# Side-chain recognition in a minibinder for an Rrf2 family regulator

A tryptophan on one of the target's helices stood out at this site, among hydrophobic side chains and near a proline-rich tail. The target was an Rrf2 family transcriptional regulator from an Alphaproteobacteria bacterium, and the binder was an 81-residue, three-helix protein. All structures and binding outcomes described here came from computation, not measurement.

Target: MKYVNPIVARQRAPMNVFNQTAEYALRVMAYLATIEGDRQVRSAEISTKARIPRHYVSKVLRRLVVAGLVDSRRGRGGGFQLARPPSTIHFIDILEATDFNADDRHCAFGLESCNAKAPCPLHPAWTELTRCVIEWANVTTLEAVQPDGVVPSIPPAQVSQG

Starting binder: DNLHMKLLEKMLDFLEEMAKNGVVSKEDAEKERKFMEEKAEKYIGDKSTFPLIMWLLVIHFMEFVELSKKEAKKKKKKKNS

Folding the sequences together gives this model.
Amino acid sequence: MKYVNPIVARQRAPMNVFNQTAEYALRVMAYLATIEGDRQVRSAEISTKARIPRHYVSKVLRRLVVAGLVDSRRGRGGGFQLARPPSTIHFIDILEATDFNADDRHCAFGLESCNAKAPCPLHPAWTELTRCVIEWANVTTLEAVQPDGVVPSIPPAQVSQG
Amino acid sequence: DNLHMKLLEKMLDFLEEMAKNGVVSKEDAEKERKFMEEKAEKYIGDKSTFPLIMWLLVIHFMEFVELSKKEAKKKKKKKNS
Repeated sequence: MKYVNPIVARQRAPMNVFNQTAEYALRVMAYLATIEGDRQVRSAEISTKARIPRHYVSKVLRRLVVAGLVDSRRGRGGGFQLARPPSTIHFIDILEATDFNADDRHCAFGLESCNAKAPCPLHPAWTELTRCVIEWANVTTLEAVQPDGVVPSIPPAQVSQG
Repeated sequence: DNLHMKLLEKMLDFLEEMAKNGVVSKEDAEKERKFMEEKAEKYIGDKSTFPLIMWLLVIHFMEFVELSKKEAKKKKKKKNS
């Protein structure tokens, strides 16, 4: 395909449960969780340390502020910080801030219409995996993130073309 | 810790189902299985990092699933044309 329309570009990487915004939001929250004291962090530092494009980091931060996960402060010495202690912030909170919706509207496979009328053969296994992800996200907090300042990375997924 | 490993097991279970249903080749499934198992094993003893690694593995695996579906659709179209 020689043309990439805006919908395809928006959906290239995202899943119903996990999308690029969700990945970046976790990176932002994980980095802010490593910041000691009441230090405010500027968006440029977050972009660099969390390895998020500068214009995308602003979008992510705005969503996290609206969700009540990040506080912002303007002016000299201003920036961003976690709105509450890491022990009170669960991974599910971050997912919900990024357009994740846990109700049944999301397809088990994440991108194509897969519905109760015509489920794909993988639908039961996908449903079980998704349920486990939600369970895990509900109990996992940012408390586990220690202040070492390093956000881990994992290479992009690859499959054989052929 | 138990819930992290349960999640990993469910991802590996789904990977196996994808291979059984021809959505991914057995070779690609084995490479992905080894990658996820090795990454989890490397970090399982690091309490501060392991939950983040698990989050990143979930994202990685969801990307793998989408790439696998896309590639399977391409092969199906080539066969039908």

Round 1. The substitution E66→V replaced a glutamate on the binder's third helix that had no lasting contact with the target. It seemed to leave predicted affinity where it was. Valine found no partner either, which probably explained why removing the charge mattered little. The starting design was retained.

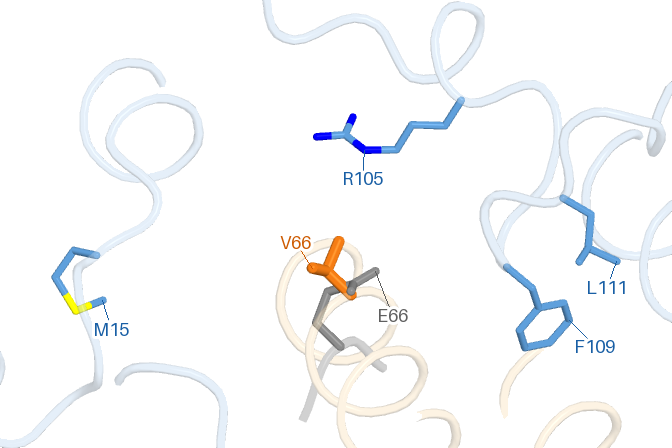
E66→V near target M15, R105, F109 and L111, with the old side chain gray, the new one orange and target residues blue. These views use one predicted model apiece and draw its polar contacts as dashes; the text goes by what most predictions agree on, which may be fewer bonds.

Round 2. Further along that helix, K70→I replaced a lysine that also lacked a steady partner. The modelled interaction was unaffected, and the substitution was not kept. Isoleucine stayed clear of the target, although binder L56 gained contact with target L26. A greasy side chain presumably offered little with no surface to bury against.

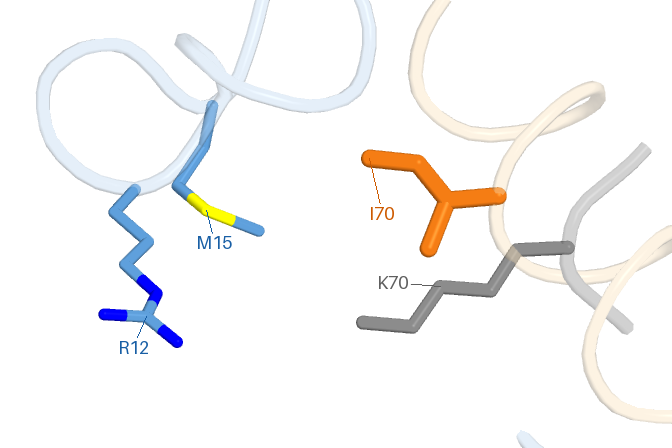
K70→I with target R12 and M15.

Round 3. L57→F and L67→Y placed aromatic rings on the third helix, where L57 had touched target I154 and L67 had touched target A157 and V159. In terms of predicted binding, the variant was inferior to the best design so far and was dropped. Neither ring held a contact, and binder D28 lost its hydrogen bonds to target S160. The bulkier residues may have disturbed the seating of the tail, though their effects could not be separated.

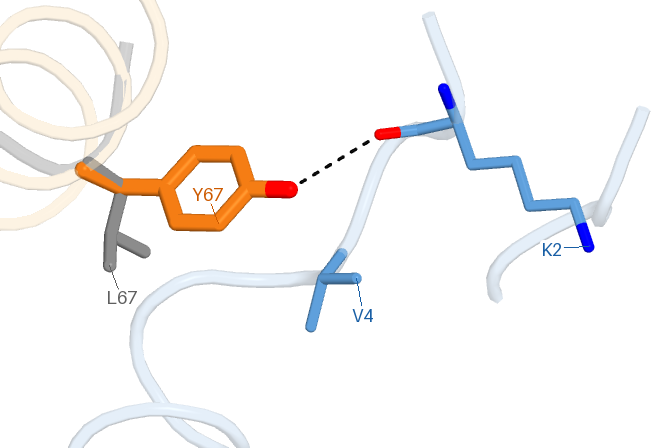
L67→Y with target K2 and V4, the old binder overlaid on the new pose.

Round 4. L52→E and L56→R introduced charges early in the third helix. Both leucines had touched target P152, with L52 also reaching A30 and L56 reaching I154. With this pair, the binder was expected to bind much as before, and neither was kept. Binder R56 formed a salt bridge with target E23 and a hydrogen bond to the P152 backbone, while binder E52 bonded to the backbone of target Q146. These bonds may only have repaid the cost of taking charged groups out of water.

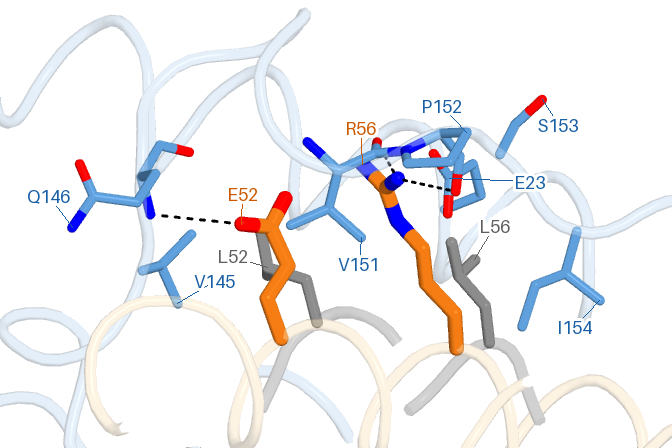
L52→E and L56→R with target E23, V145, Q146 and V151 through I154.

Round 5. F14→V and F64→Q removed two rings. On the first helix, F14 had lain against target F109, L122, A125, W126 and L129; on the third, F64 had touched target V159. After these substitutions, the binder showed a loss in computed affinity, and both were discarded. Valine no longer reached F109 or L122, and glutamine exchanged V159 for A157 and Q158, hydrogen-bonding to the latter's backbone. Lost hydrophobic contact at either position could have been responsible.

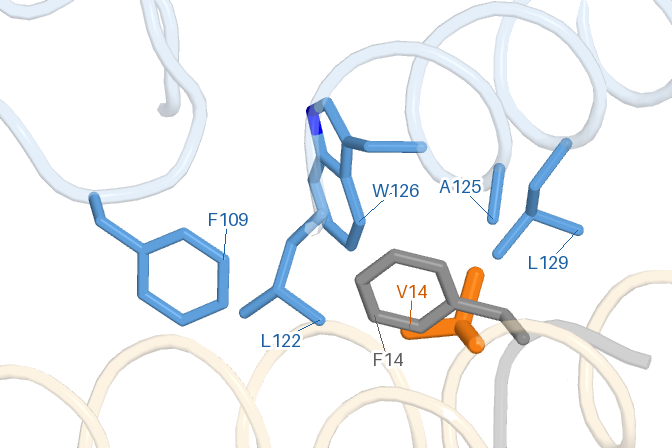
F14→V with target F109, L122, A125, W126 and L129.

Round 6. F35→P altered a second-helix residue resting on target I154 and P155, and K78→R altered one near the binder's end that grazed target G162. Predicted affinity appeared unchanged, and the pair was not adopted. Proline made no steady contact, and arginine only brushed Q161 and G162. The contacts did not explain why trading a ring for a helix-disrupting residue cost so little.

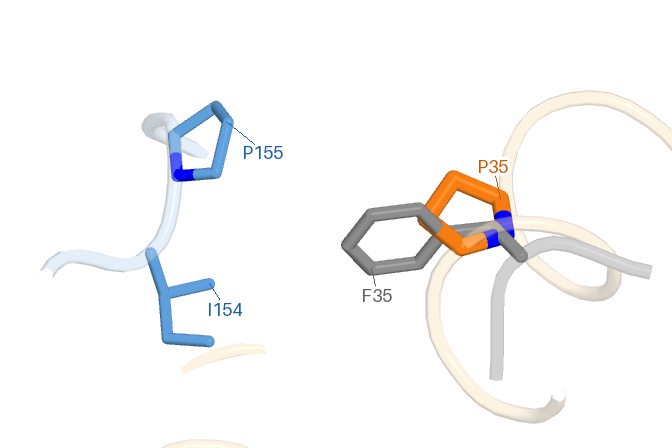
F35→P with target I154 and P155.

Round 7. S48→K changed a loop residue beside target Q146, and V58→T changed a third-helix residue touching target F18. The computed interaction neither benefited nor suffered, so the starting design stood. Lysine still met Q146, while threonine, about the size of valine but more polar, only skimmed target V133. The small valine had perhaps contributed little to begin with.

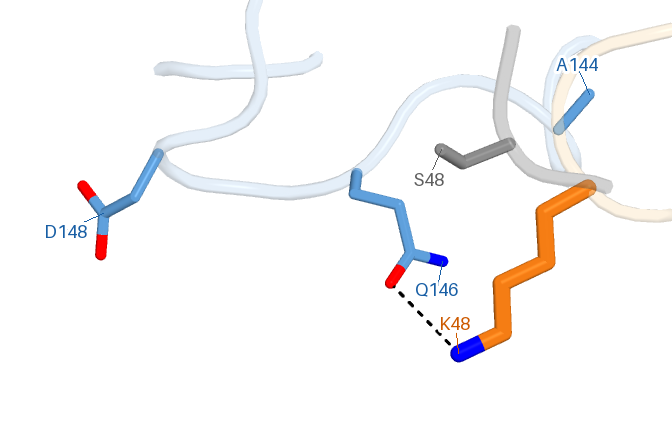
S48→K with target A144, Q146 and D148.

Round 8. V58→L, made alone, lengthened the same side chain that had touched target F18. In predicted binding, this made the binder superior, and it became the best design so far. Leucine reached target V133 and W136, and binder W55 gained a hydrogen bond to the backbone of target A22. The extra carbon probably filled hydrophobic space that valine and threonine were too short to occupy; leucine also suits a helix better than either.

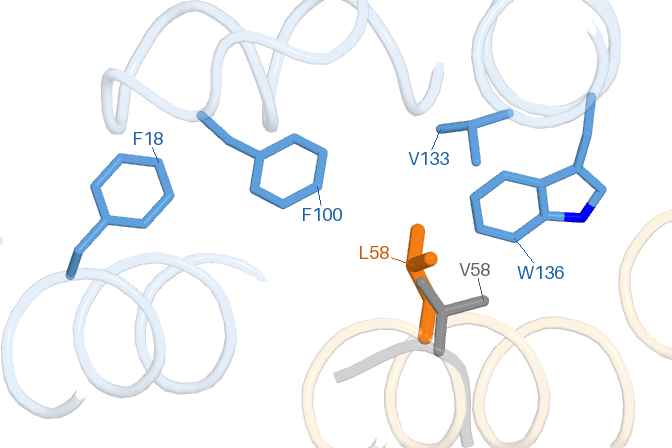
V58→L with target F18, F100, V133 and W136.

Round 9. H4→R and F14→M both lay on the first helix. H4 had hydrogen-bonded to target W136, and F14 had contacted target A108, L122, A125, W126 and L129. With these substitutions, the binder was predicted to bind less avidly, and they were set aside. Arginine touched W136 without the hydrogen bond, while methionine kept every partner but A108. The missing bond was a plausible cause, but neither substitution was tested alone.

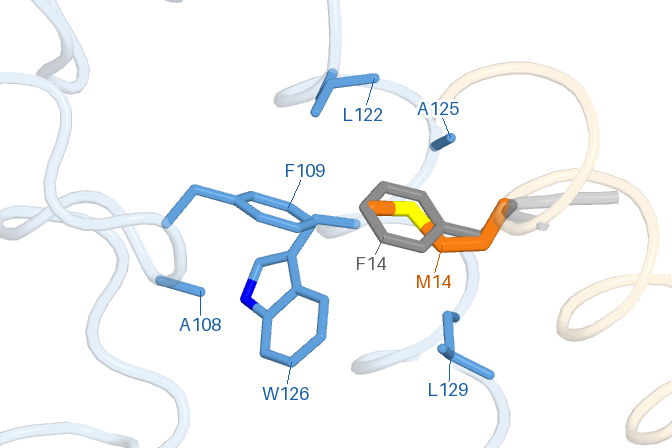
F14→M with target A108, F109, L122, A125, W126 and L129.

Round 10. W55→F and I59→K lay one turn apart on the third helix. W55 had sat among target A22, L26, F91, I94, L95 and W136, bonding to the A22 backbone, and I59 had touched target N19, A22 and F100. Afterward the binder showed a gain in modelled affinity, and both substitutions joined L58 in the best design so far. Phenylalanine gave up the hydrogen bond and I94 but added F18. Lysine lay along target F18, hydrogen-bonded to Q20 and formed a salt bridge with E23. A compact ring in the pocket and a charge at its polar rim seemed complementary, though neither could be credited alone.

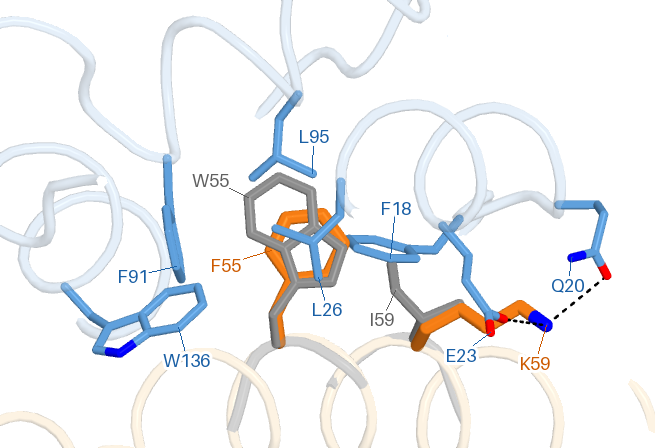
W55→F and I59→K with target F18, Q20, E23, L26, F91, L95 and W136.

Round 11. S48→R replaced the loop serine next to target Q146, and L56→Y replaced a leucine contacting target E23, V151, P152 and I154. The pair appeared to leave predicted affinity lower and was rejected. Binder R48 made a backbone-to-backbone hydrogen bond with Q146, but binder Y56 and L52 both lost V151, and binder Y43 and T49 lost P152. The rigid ring may have fitted the tail less well than flexible leucine or arginine, although a role for R48 could not be excluded.

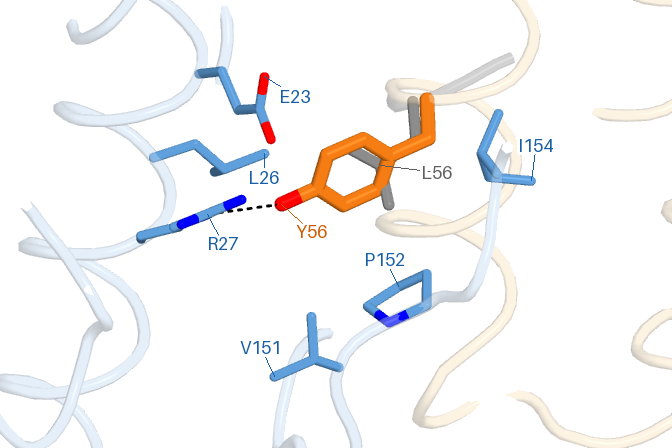
L56→Y with target E23, L26, R27, V151, P152 and I154.

Round 12. L15→I changed a first-helix residue with no regular target partner, and S48→A removed the hydroxyl beside target Q146. The predicted interaction was essentially unaffected, and neither was carried forward. Isoleucine remained off the interface and alanine still touched Q146, suggesting that the hydroxyl was dispensable.

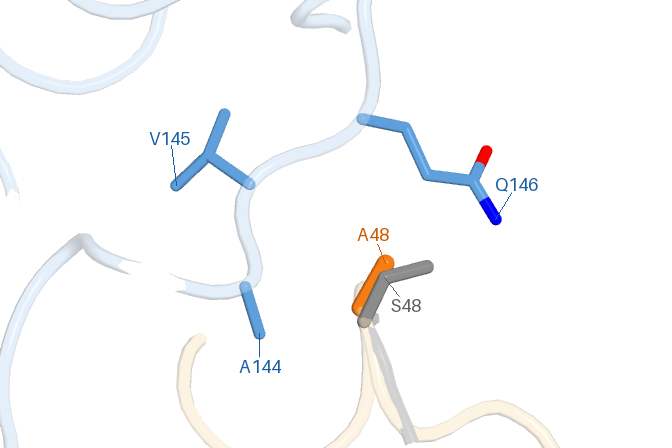
S48→A with target A144, V145 and Q146.

Round 13. F14→L, made alone, replaced the ring then touching target L122, A125, W126 and L129. In computed binding, the variant was on par with the best design so far, which kept F14. Leucine met target F109, A125 and W126, while binder M11 took up L129 and binder M18 and V65 reached F109. Neighbors apparently compensated, so an aromatic ring did not seem essential here.

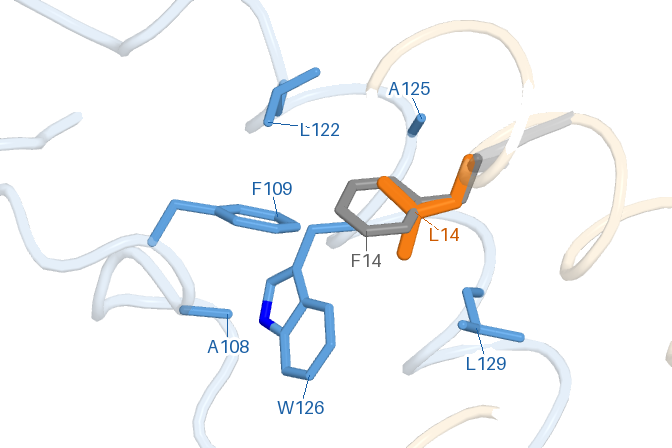
F14→L with target A108, F109, L122, A125, W126 and L129.

Round 14. L52→I rebranched a third-helix side chain lying against target L26 and V151. With it, the binder was expected to bind about as before, and leucine stayed. Isoleucine retained V151 and exchanged L26 for V145, probably an even trade of hydrophobic contacts.

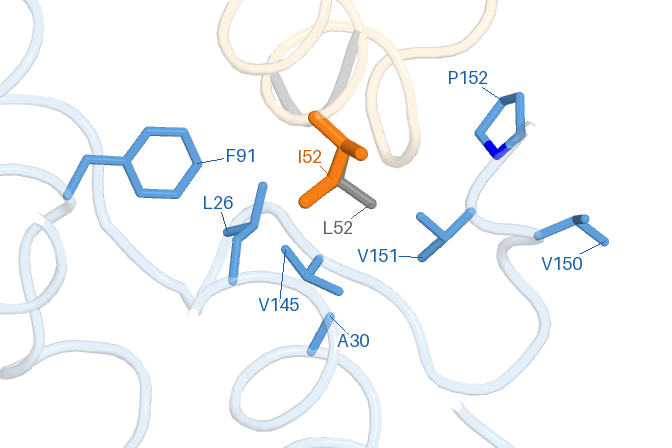
L52→I with target L26, A30, F91, V145, V150, V151 and P152.

Round 15. K39→H replaced a second-helix lysine in only glancing contact with target S153 and I154. The variant showed parity in predicted affinity and was not taken up. Histidine merely brushed I154, consistent with a peripheral position.

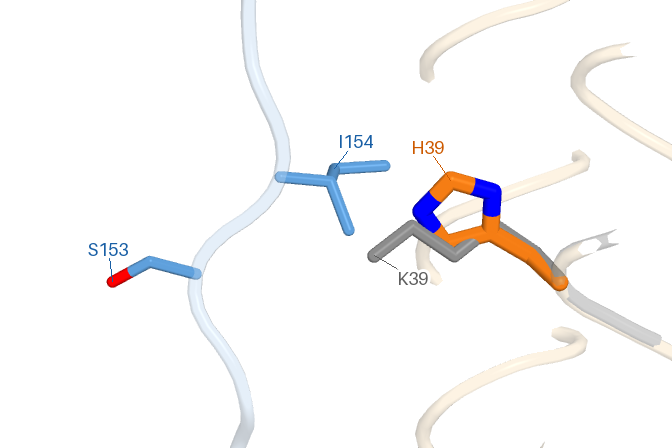
K39→H with target S153 and I154.

The best design overall was that of round 10, carrying W55→F, V58→L and I59→K. It was predicted to bind far better than the starting design, with a confidently modelled interface.

Final binder: DNLHMKLLEKMLDFLEEMAKNGVVSKEDAEKERKFMEEKAEKYIGDKSTFPLIMFLLLKHFMEFVELSKKEAKKKKKKKNS

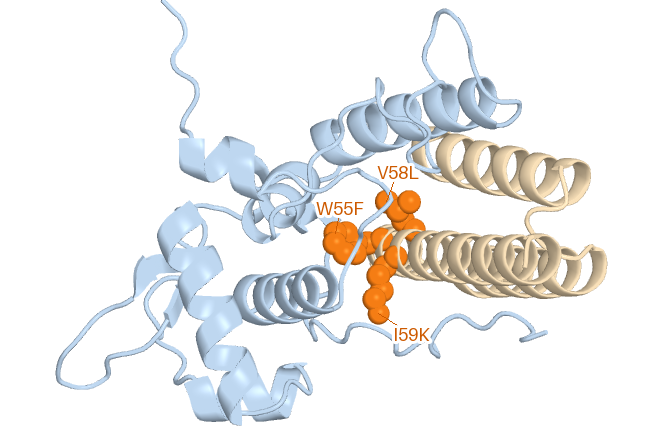
The final complex, with the target pale blue, the binder pale orange and the side chains that differ from the start as orange spheres.

The predictions favored a hydrophobic center on the binder's third helix: leucine at 58 to reach target V133 and W136, and phenylalanine at 55 among target F18, L26, F91 and L95, together with lysine at 59 facing target Q20 and E23. On the first helix, they supported keeping H4 bonded to target W136, with phenylalanine or leucine at 14 against target W126. The target's tail was held by binder L56, F64 and L67 and by hydrogen bonds from D28. Variants with larger rings at 56 or at 57 and 67, or with valine at 14 and glutamine at 64, were disfavored, though always as paired substitutions. The changes tried at peripheral positions 39, 48, 66 and 70 brought no predicted gain.